Mutating a minibinder against a flavin reductase like protein

The surface this binder covers combines exposed hydrophobic strand residues, loops rich in serine and threonine, and helices bearing arginines. It belongs to a flavin reductase like domain-containing protein from the Terrabacteria group. All structures and outcomes described here are computed rather than measured.

The target sequence is MPTTFSPVALRPVLAQAPTPITAVAGLVDGKPTSMIVASFIGLSLDPPLVGVSIQDTSTTWPRLRQAGSIGISALAAEHAGIIRQLAGPADKRFDGVSWSSNDTAVLLDGATATFTTRLVEEITTGDHTLAVLEVLDATSHAEQIPLVFHNSQFQPHQVGPHKV

The 92-residue minibinder starts as HPSAGAIKAEIREFLAERRETFDDPDSPNNDQEEILMMIMENLLSRLEEAFEEMAKAGDKKAKRKLKIVRKIRRRGMTNFADNKDDLEEVLQ

This is the structural model for those sequences.
């Protein structure tokens, strides 16, 4: 018989797949606006596309999607101490946070990678929307230690050499 | 290595900050539920570890609170109201 899988039972299983933590941010009415997602994925190289999955209850995304270009920053271990702030009250979200803009895209300094993008499509995926974003510019800082979420922890991802 | 008391204080501060945010229906902060649940899961997992150590040392209050924290984590934190009484118990 097919089994009905509970949404409550799914979340702890999903949490065992390590995920990057990314900030999706842009200037809206001249002010930085952001959201943190754990759903960043590379979608295509040609054309260059990335994706983020957005909860349909988001009240930030309707504003953020209006930005002409949208920044995506892959957070590093140094950002672990500001995750709560970036997820907190909008008027304090960027206090003391080092960032720059490329057009309306907001990019966090110290990220392991940054992407300047534009929204090209939105696809309904259950209780989320997959935002498909074309990459207009991208920069990496391989020396930065990535921040991942795994096993209920925000962890710096340090690896030793390991052959595959 | 933070004590259970220190972790409880972090949770209380987190909930107080979120209460102000979520009680304002026009707040743009009401939309980051996914990352906020991940932060709470982190805090609860750290509290569970602290209660496990205290229970192994014979603390009967910690043993009881450990069961409650595990119940909250199994139920999930999709809605704080569903866990309000259990959270208050654990944080006492």
């Amino acid at each position: 018989m097919p089994t009905t899988f509970s949404p409550v039972a799914l979340r702890p299983v999903l949490a065992q797949a390590p995920t990057p933590i990314t900030a999706v941010a842009g200037l809206v009415d001249g002010k930085p606006t952001s959201m943190i997602v754990a759903s960043f994925i590379g979608l295509s190289l040609d054309p260059p596309l990335v994706g983020v999955s957005i909860q349909d209850t988001s009240t930030t995304w309707p504003r953020l999607r209006q930005a002409g270009s949208i920044g995506i920053s892959a957070l590093a271990a140094e950002h672990a101490g500001i995750i709560r702030q970036l997820a907190g009250p909008a008027d304090k979200r960027f206090d003391g946070v080092s960032w720059s803009s490329n057009d309306t895209a907001v990019l966090l300094d110290g990220a392991t990678a940054t992407f300047t993008t534009r929204l090209v499509e939105e696809i309904t995926t259950g209780d989320h929307t997959l935002a498909v974003l074309e990459v207009l510019d991208a920069t990496s800082h391989a020396e930065q230690i990535p921040l991942v979420f795994h096993n209920s922890q925000f962890q710096p991802h340090q690896v030793g050499p390991h052959k595959v | 290595h933070p004590s259970a008391g220190a972790i409880k204080a972090e949770i209380r501060e987190f909930l107080a900050e979120r209460r102000e945010t979520f009680d304002d229906p026009d707040s743009p902060n009401n939309d980051q539920e996914e990352i906020l649940m991940m932060i709470m899961e982190n805090l609860l997992s750290r509290l569970e570890e602290a209660f496990e150590e205290m229970a192994k040392a014979g603390d009967k209050k910690a043993k009881r609170k450990l069961k409650i924290v595990r119940k909250i984590r199994r139920r999930g934190m999709t809605n704080f109201a569903d866990n309000k009484d259990d959270l208050e118990e654990v944080l006492q």

Initially, the binder's second helix lays I35, M38 and I39 around target F154, while N42 hydrogen bonds to target S152 and Q153. The preceding loop meets target S58 to T60, and the first helix reaches target R84. Each trial applies mutations to the current lead, the best binder so far.

The first trial makes M38→G, N42→S and L43→K in the second helix. M38 rests against target A38, F149 and F154, N42 bonds beside it, and L43 grazes target R84. The set is worth a look because it is predicted to impair binding severely. No reliable pose emerges, so contacts cannot explain the loss, though glycine plausibly removes hydrophobic cover and loosens the helix.

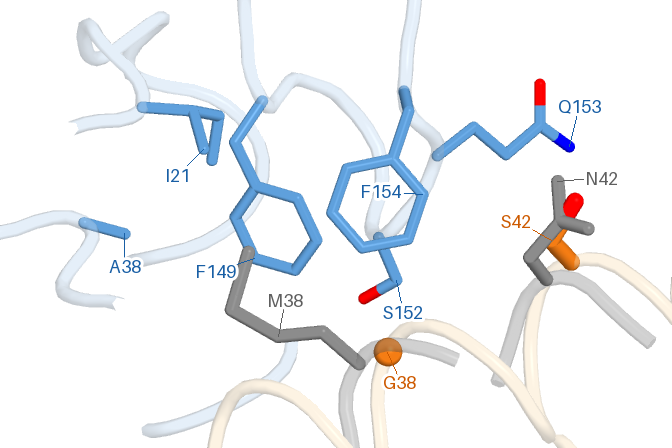
M38→G and N42→S near target A38, F149, S152 and F154, with old side chains gray, new ones orange and target residues blue. Here and below, any dashes link polar atoms that lie close in one sampled model; only those that persist from model to model count as bonds in the text.

The second trial combines F14→W, E17→Y and D31→K. F14 leans on target R84, E17 brushes it, and loop residue D31 hydrogen bonds to target T60. Predicted affinity is about maintained, and the starting design stays. W14 extends to target A87, Y17 bonds to the backbone there, and K31 uses its own backbone to bond to target T57 and T59. These gains may merely replace what the aspartate offered.

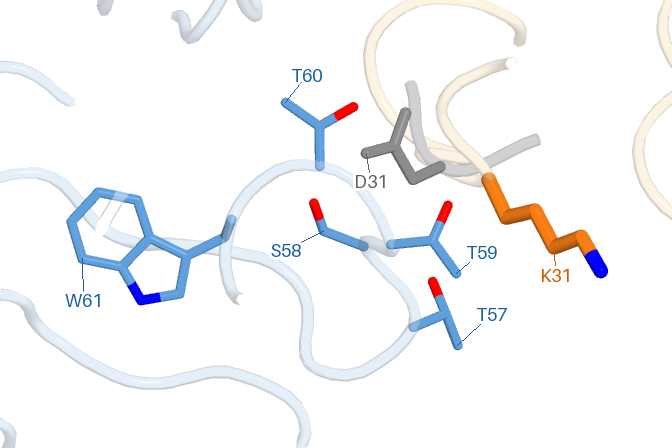
D31→K beside target T57 to W61.

The third trial makes N29→D, I35→M and M38→L. Loop residue N29 has no lasting contact, I35 sits against target I36, I83, A87 and F154, and M38 covers target A38 and both phenylalanines. The model expects binding to hold, and nothing is adopted. D29 forms a salt bridge with target R93 and M35 reaches target I21 and V37, but L38 keeps only target F149, perhaps cancelling the gains.

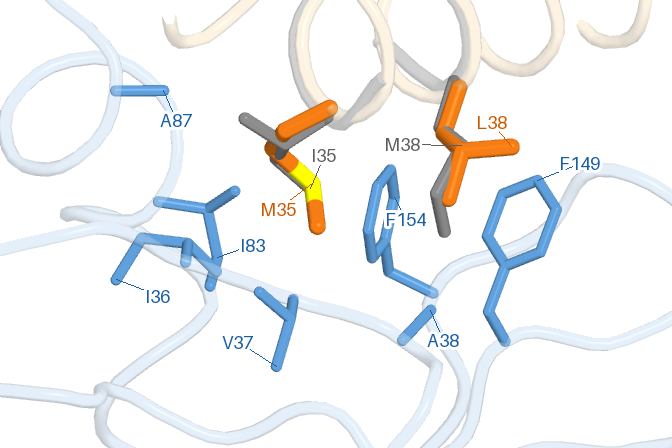
I35→M and M38→L among target I36, V37, F149 and F154.

The fourth trial joins N29→D to Q32→N and N42→D. Loop residue Q32 lies against target M35 and A87, and N42 meets target S152 to F154. According to the model, the interface strengthens, making this the current lead. D29 finds no steady partner, N32 bonds to the backbone of target I36, and D42 bonds to the backbones of target S152 and F154. A carboxylate is a good acceptor for an exposed backbone amide, which may suit this strand.

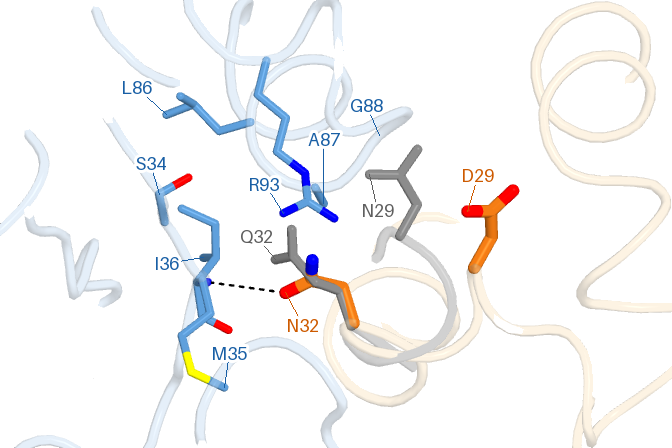
Q32→N and N29→D near target M35, I36, A87 and R93.

The fifth trial makes N32→Q, I35→M and M38→L. N32 bonds to target I36, I35 touches target I36 and F154, and M38 keeps its original partners. The predicted outcome for engagement is an improvement, and this becomes the current lead. The longer Q32 bonds to the backbones of target I36 and L86, binder M35 adds target V37 and A87, and L38 retains both phenylalanines. This design differs from the third trial's only by N42→D, which points to a real contribution from D42 in this background.

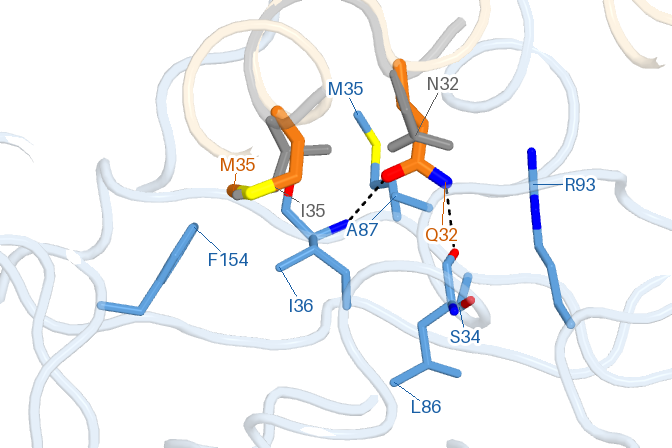
N32→Q and I35→M near target I36, L86, A87 and F154.

The sixth trial makes F14→H, Q32→N and R46→F. F14 leans on target R84, Q32 bridges target I36 and L86, and R46 bonds to the backbone of target F154. The model suggests affinity ends far lower than before. H14 scarcely reaches its partner, and the bonds from positions 32 and 46 to target L86 and F154 disappear, as does that from binder R73 to target S152. Since N32 served in an earlier lead, the other mutations seem likelier causes.

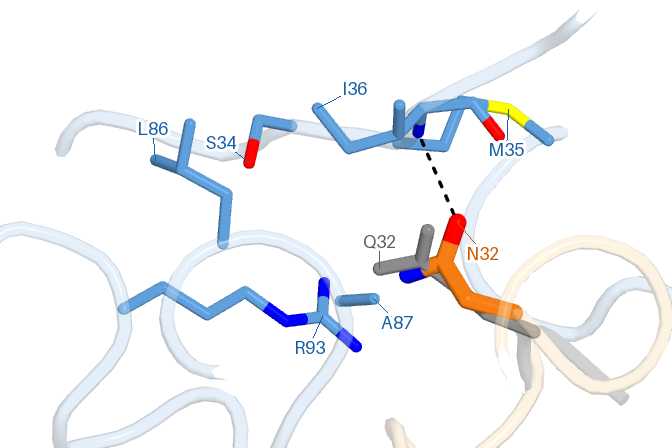
Q32→N near target I36, L86 and A87.

The seventh trial makes P28→Y, N30→S and E49→N. P28 and N30 skim the target loop from T57 to T59, while E49, in the second helix, hydrogen bonds to target Q153. Together the mutations are predicted to impair binding. Neither new loop residue holds a contact, and N49 loses the bond, probably because it is shorter.

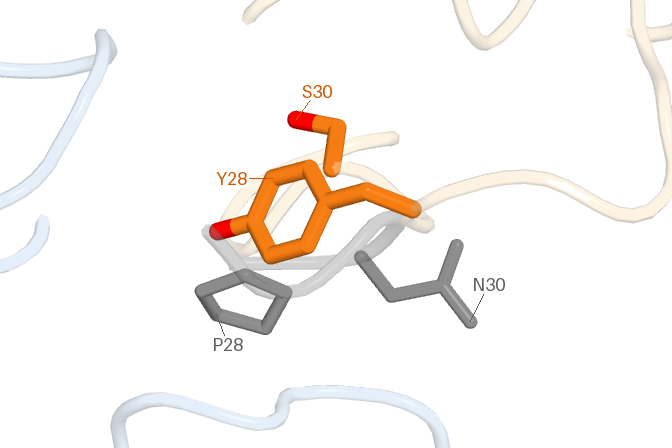
P28→Y and N30→S, with the old binder laid onto the new pose and no target residue close enough to draw.

The eighth trial makes N30→K, L36→Y and D42→T. N30 skims target T57 and S58, L36 rests on target A87, and D42 bonds to target S152 and F154. Predicted affinity worsens sharply. K30 makes little contact and Y36 adds target G88, but T42 loses the bond to target F154 and binder Q32 loses its backbone partners. Threonine may replace the carboxylate poorly, and tyrosine may displace the loop.

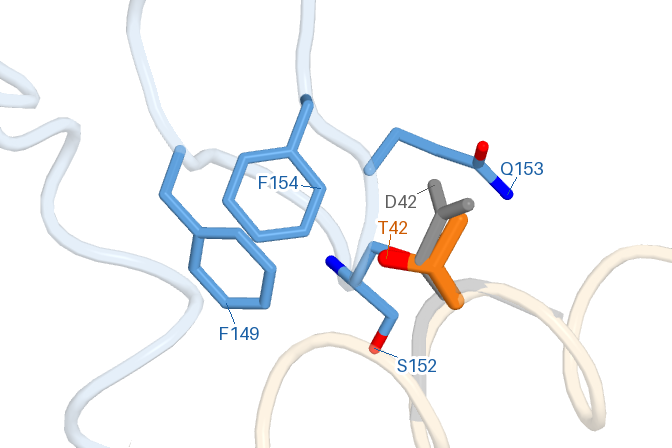
D42→T beside target F149, S152, Q153 and F154.

The ninth trial makes P2→K, E17→P, E33→R and D59→S. P2 and D59 have no lasting target contact, E17 forms a salt bridge with target R84, and E33, opening the second helix, brushes target Q55. The model expects binding to rise, and all four mutations enter the current lead. R33 gains a backbone hydrogen bond to target Q55, and binder E41 settles against target F149. The other new residues hold no contact, and positions 13 and 17 lose their salt bridges to target R84, so the contacts explain the gain only partly.

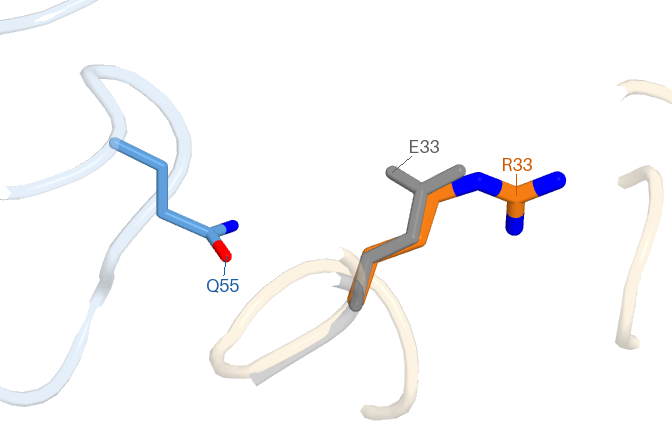
E33→R beside target Q55.

The tenth trial makes L38→Q, R73→W and R75→V. L38 covers target F149 and F154, while in the third helix R73 bonds to target S152 and R75 grazes target V8. The predicted outcome for engagement is a loss. Q38 gives up target F154, W73 loses the bond, and V75 changes little. A polar amide probably suits the aromatic patch less well than leucine.

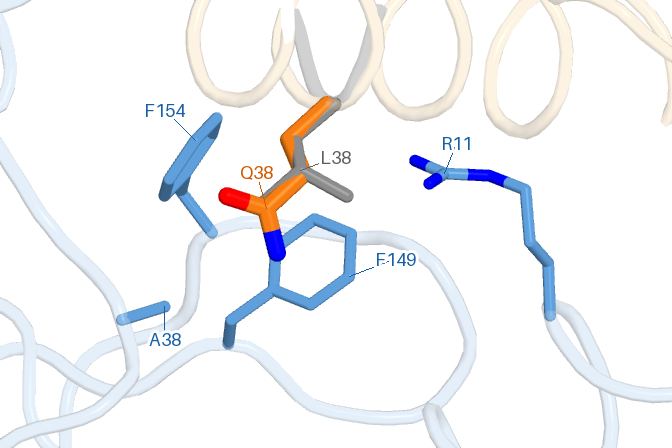
L38→Q among target R11, A38, F149 and F154.

The eleventh trial makes N30→S, D31→Q, L36→W and E41→W. N30 and L36 are peripheral, but D31 now bonds to target Q55, T59 and T60 and pairs with target R93. E41 lies against target R11 and F149 and bonds to target S152. The model suggests affinity is left much lower. S30 holds no contact, Q31 loses the network, and W41 loses its bond, although W36 bonds to target A87. Lysine was tolerated at position 31 in the second trial, so any need for aspartate may depend on the loop's present seating.

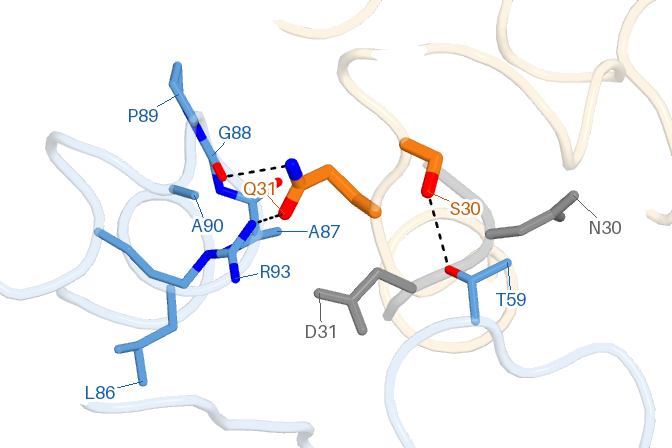
D31→Q and N30→S near target T59 and R93, with the old binder laid onto the new pose.

The twelfth trial makes E34→M, L36→P, R46→K and R74→A. E34 bonds to target Q55 and H128, and R46 to target F154, while L36 and R74 graze target A87 and V8, respectively. The set is instructive because it greatly impairs modelled binding. M34 keeps only its backbone bond to target Q55, K46 loses the bond to target F154, and A74 remains marginal. P36 loses contact and, lacking an amide hydrogen, may distort the helix.

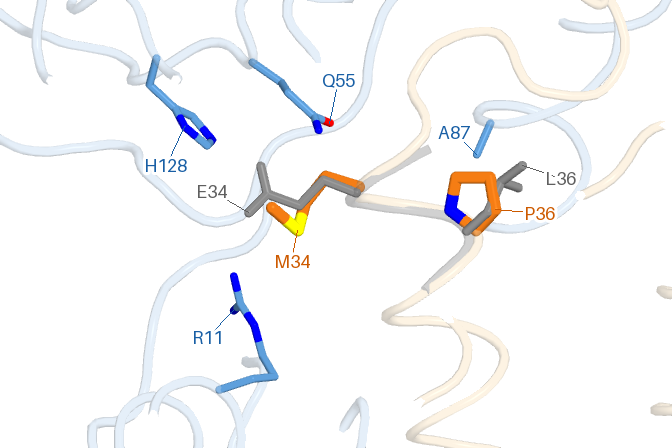
E34→M and L36→P near target Q55, A87 and H128.

The thirteenth trial makes L38→M, I39→P and S45→H. L38 covers the phenylalanines, I39 nestles against target I83, R84 and F154, and S45 bonds to target Q153. Predicted affinity worsens drastically, and the binder cannot be placed with confidence. Methionine served at position 38 earlier, so the main suspect is a proline that breaks the central helix.

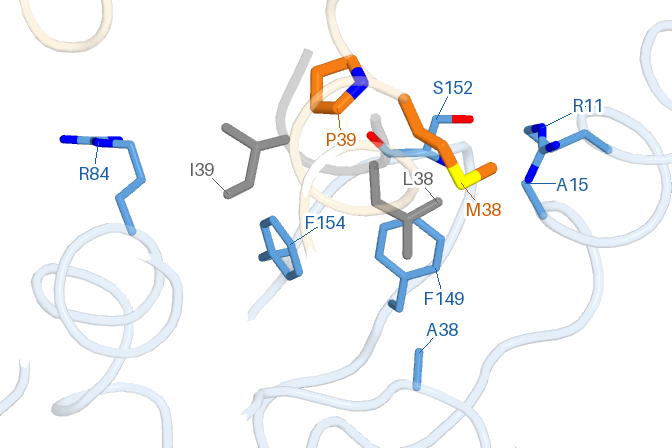
L38→M and I39→P near target R84, F149 and F154.

The fourteenth trial makes M37→E, K56→A, L66→A and A81→Q. Only M37 reaches the target, lightly, at R11. Binding is expected to hold, and the current lead stays. E37 forms a salt bridge with that arginine, while binder R33 loses its bond to target Q55. The changes may cancel, and exposed ion pairs often add little.

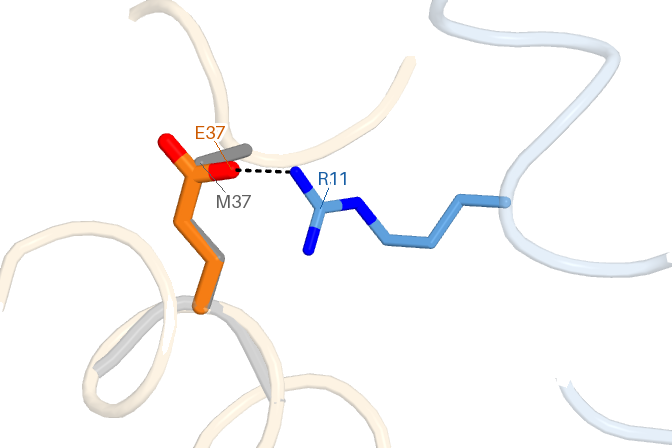
M37→E beside target R11.

The fifteenth trial makes I39→P, E41→K, L43→V and E49→Q. I39 and L43 both touch target R84, E41 lies against target R11, and E49 bonds to target Q153. The model says the interface weakens greatly, and offers no dependable pose. Proline at position 39 is again suspect, though K41 could also repel target R11.

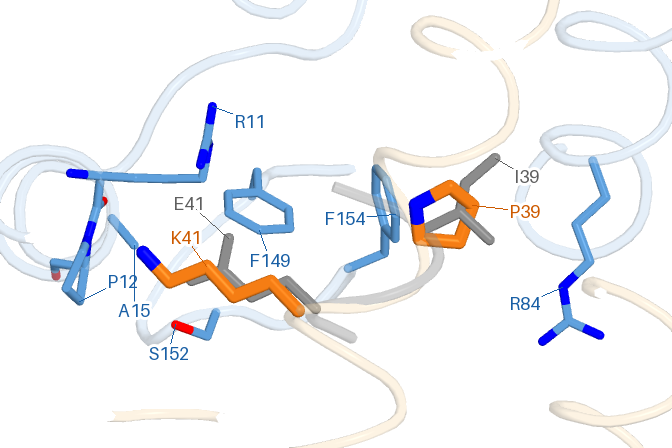
E41→K and I39→P near target R11, R84 and F154, with the variant laid onto the earlier design's pose.

The sixteenth trial makes S27→D, R33→E and D42→S. S27 has no steady partner, R33 bonds to target Q55, and D42 to target S152 and F154. The predicted outcome is a large loss of engagement. D27 stays unpaired and E33 bonds to target S58 and T60, but binder D31 loses part of its hold on that loop. S42 keeps no hydrogen bonds, consistent with the earlier evidence for aspartate, although the rearranged loop may contribute.

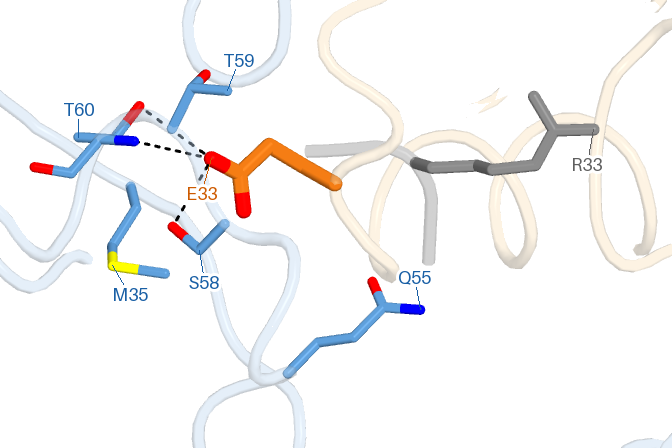
R33→E near target Q55, S58, T59 and T60.

The seventeenth trial makes M35→L, L38→K and R46→N. Binder M35 touches target I36, V37 and F154, L38 covers the phenylalanines, and R46 bonds to target F154. The model suggests affinity is lower than before. L35 trades target V37 and F154 for A87, and N46 bonds to target Q153 instead. K38 keeps the aromatic contacts, but probably pays for bringing a charge to a nonpolar patch.

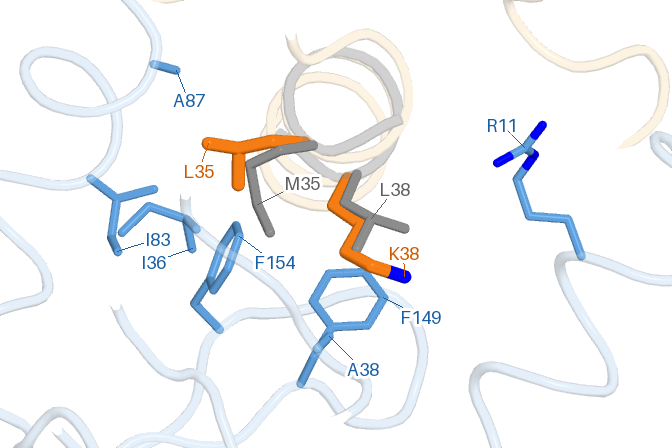
M35→L and L38→K among target I36, A87, F149 and F154.

The best design is that of the ninth trial, predicted to be far better than the start and to have a confident interface. It carries P2→K, E17→P, N29→D, E33→R, I35→M, M38→L, N42→D and D59→S.

Its sequence is HKSAGAIKAEIREFLAPRRETFDDPDSPDNDQREMLMLIMEDLLSRLEEAFEEMAKAGSKKAKRKLKIVRKIRRRGMTNFADNKDDLEEVLQ

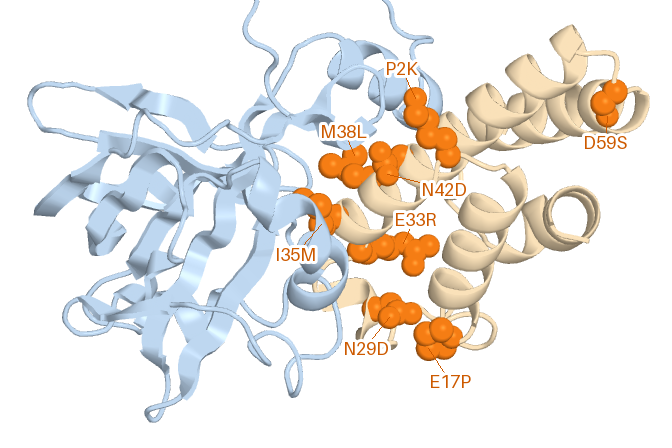
The final complex, with the target pale blue, the binder pale orange and side chains that differ from the start as orange spheres.

The predictions favor an unbroken helix presenting nonpolar side chains, here M35, L38 and I39, to the target patch of I36, V37, F149 and F154. Aspartate at binder position 42 is the best-supported single choice, bonding along target S152 to F154 together with binder E41, S45, R46, E49 and R73. At the helix's other end, the favored design uses D31 for target T59, T60 and R93, Q32 for exposed target backbone, and E34 for target H128. Although mutations were tried in groups, the predictions argue against proline or glycine in this helix, polar side chains at position 38, serine or threonine at 42, and replacing R46. They give little reward for added peripheral contacts when established hydrogen bonds are lost.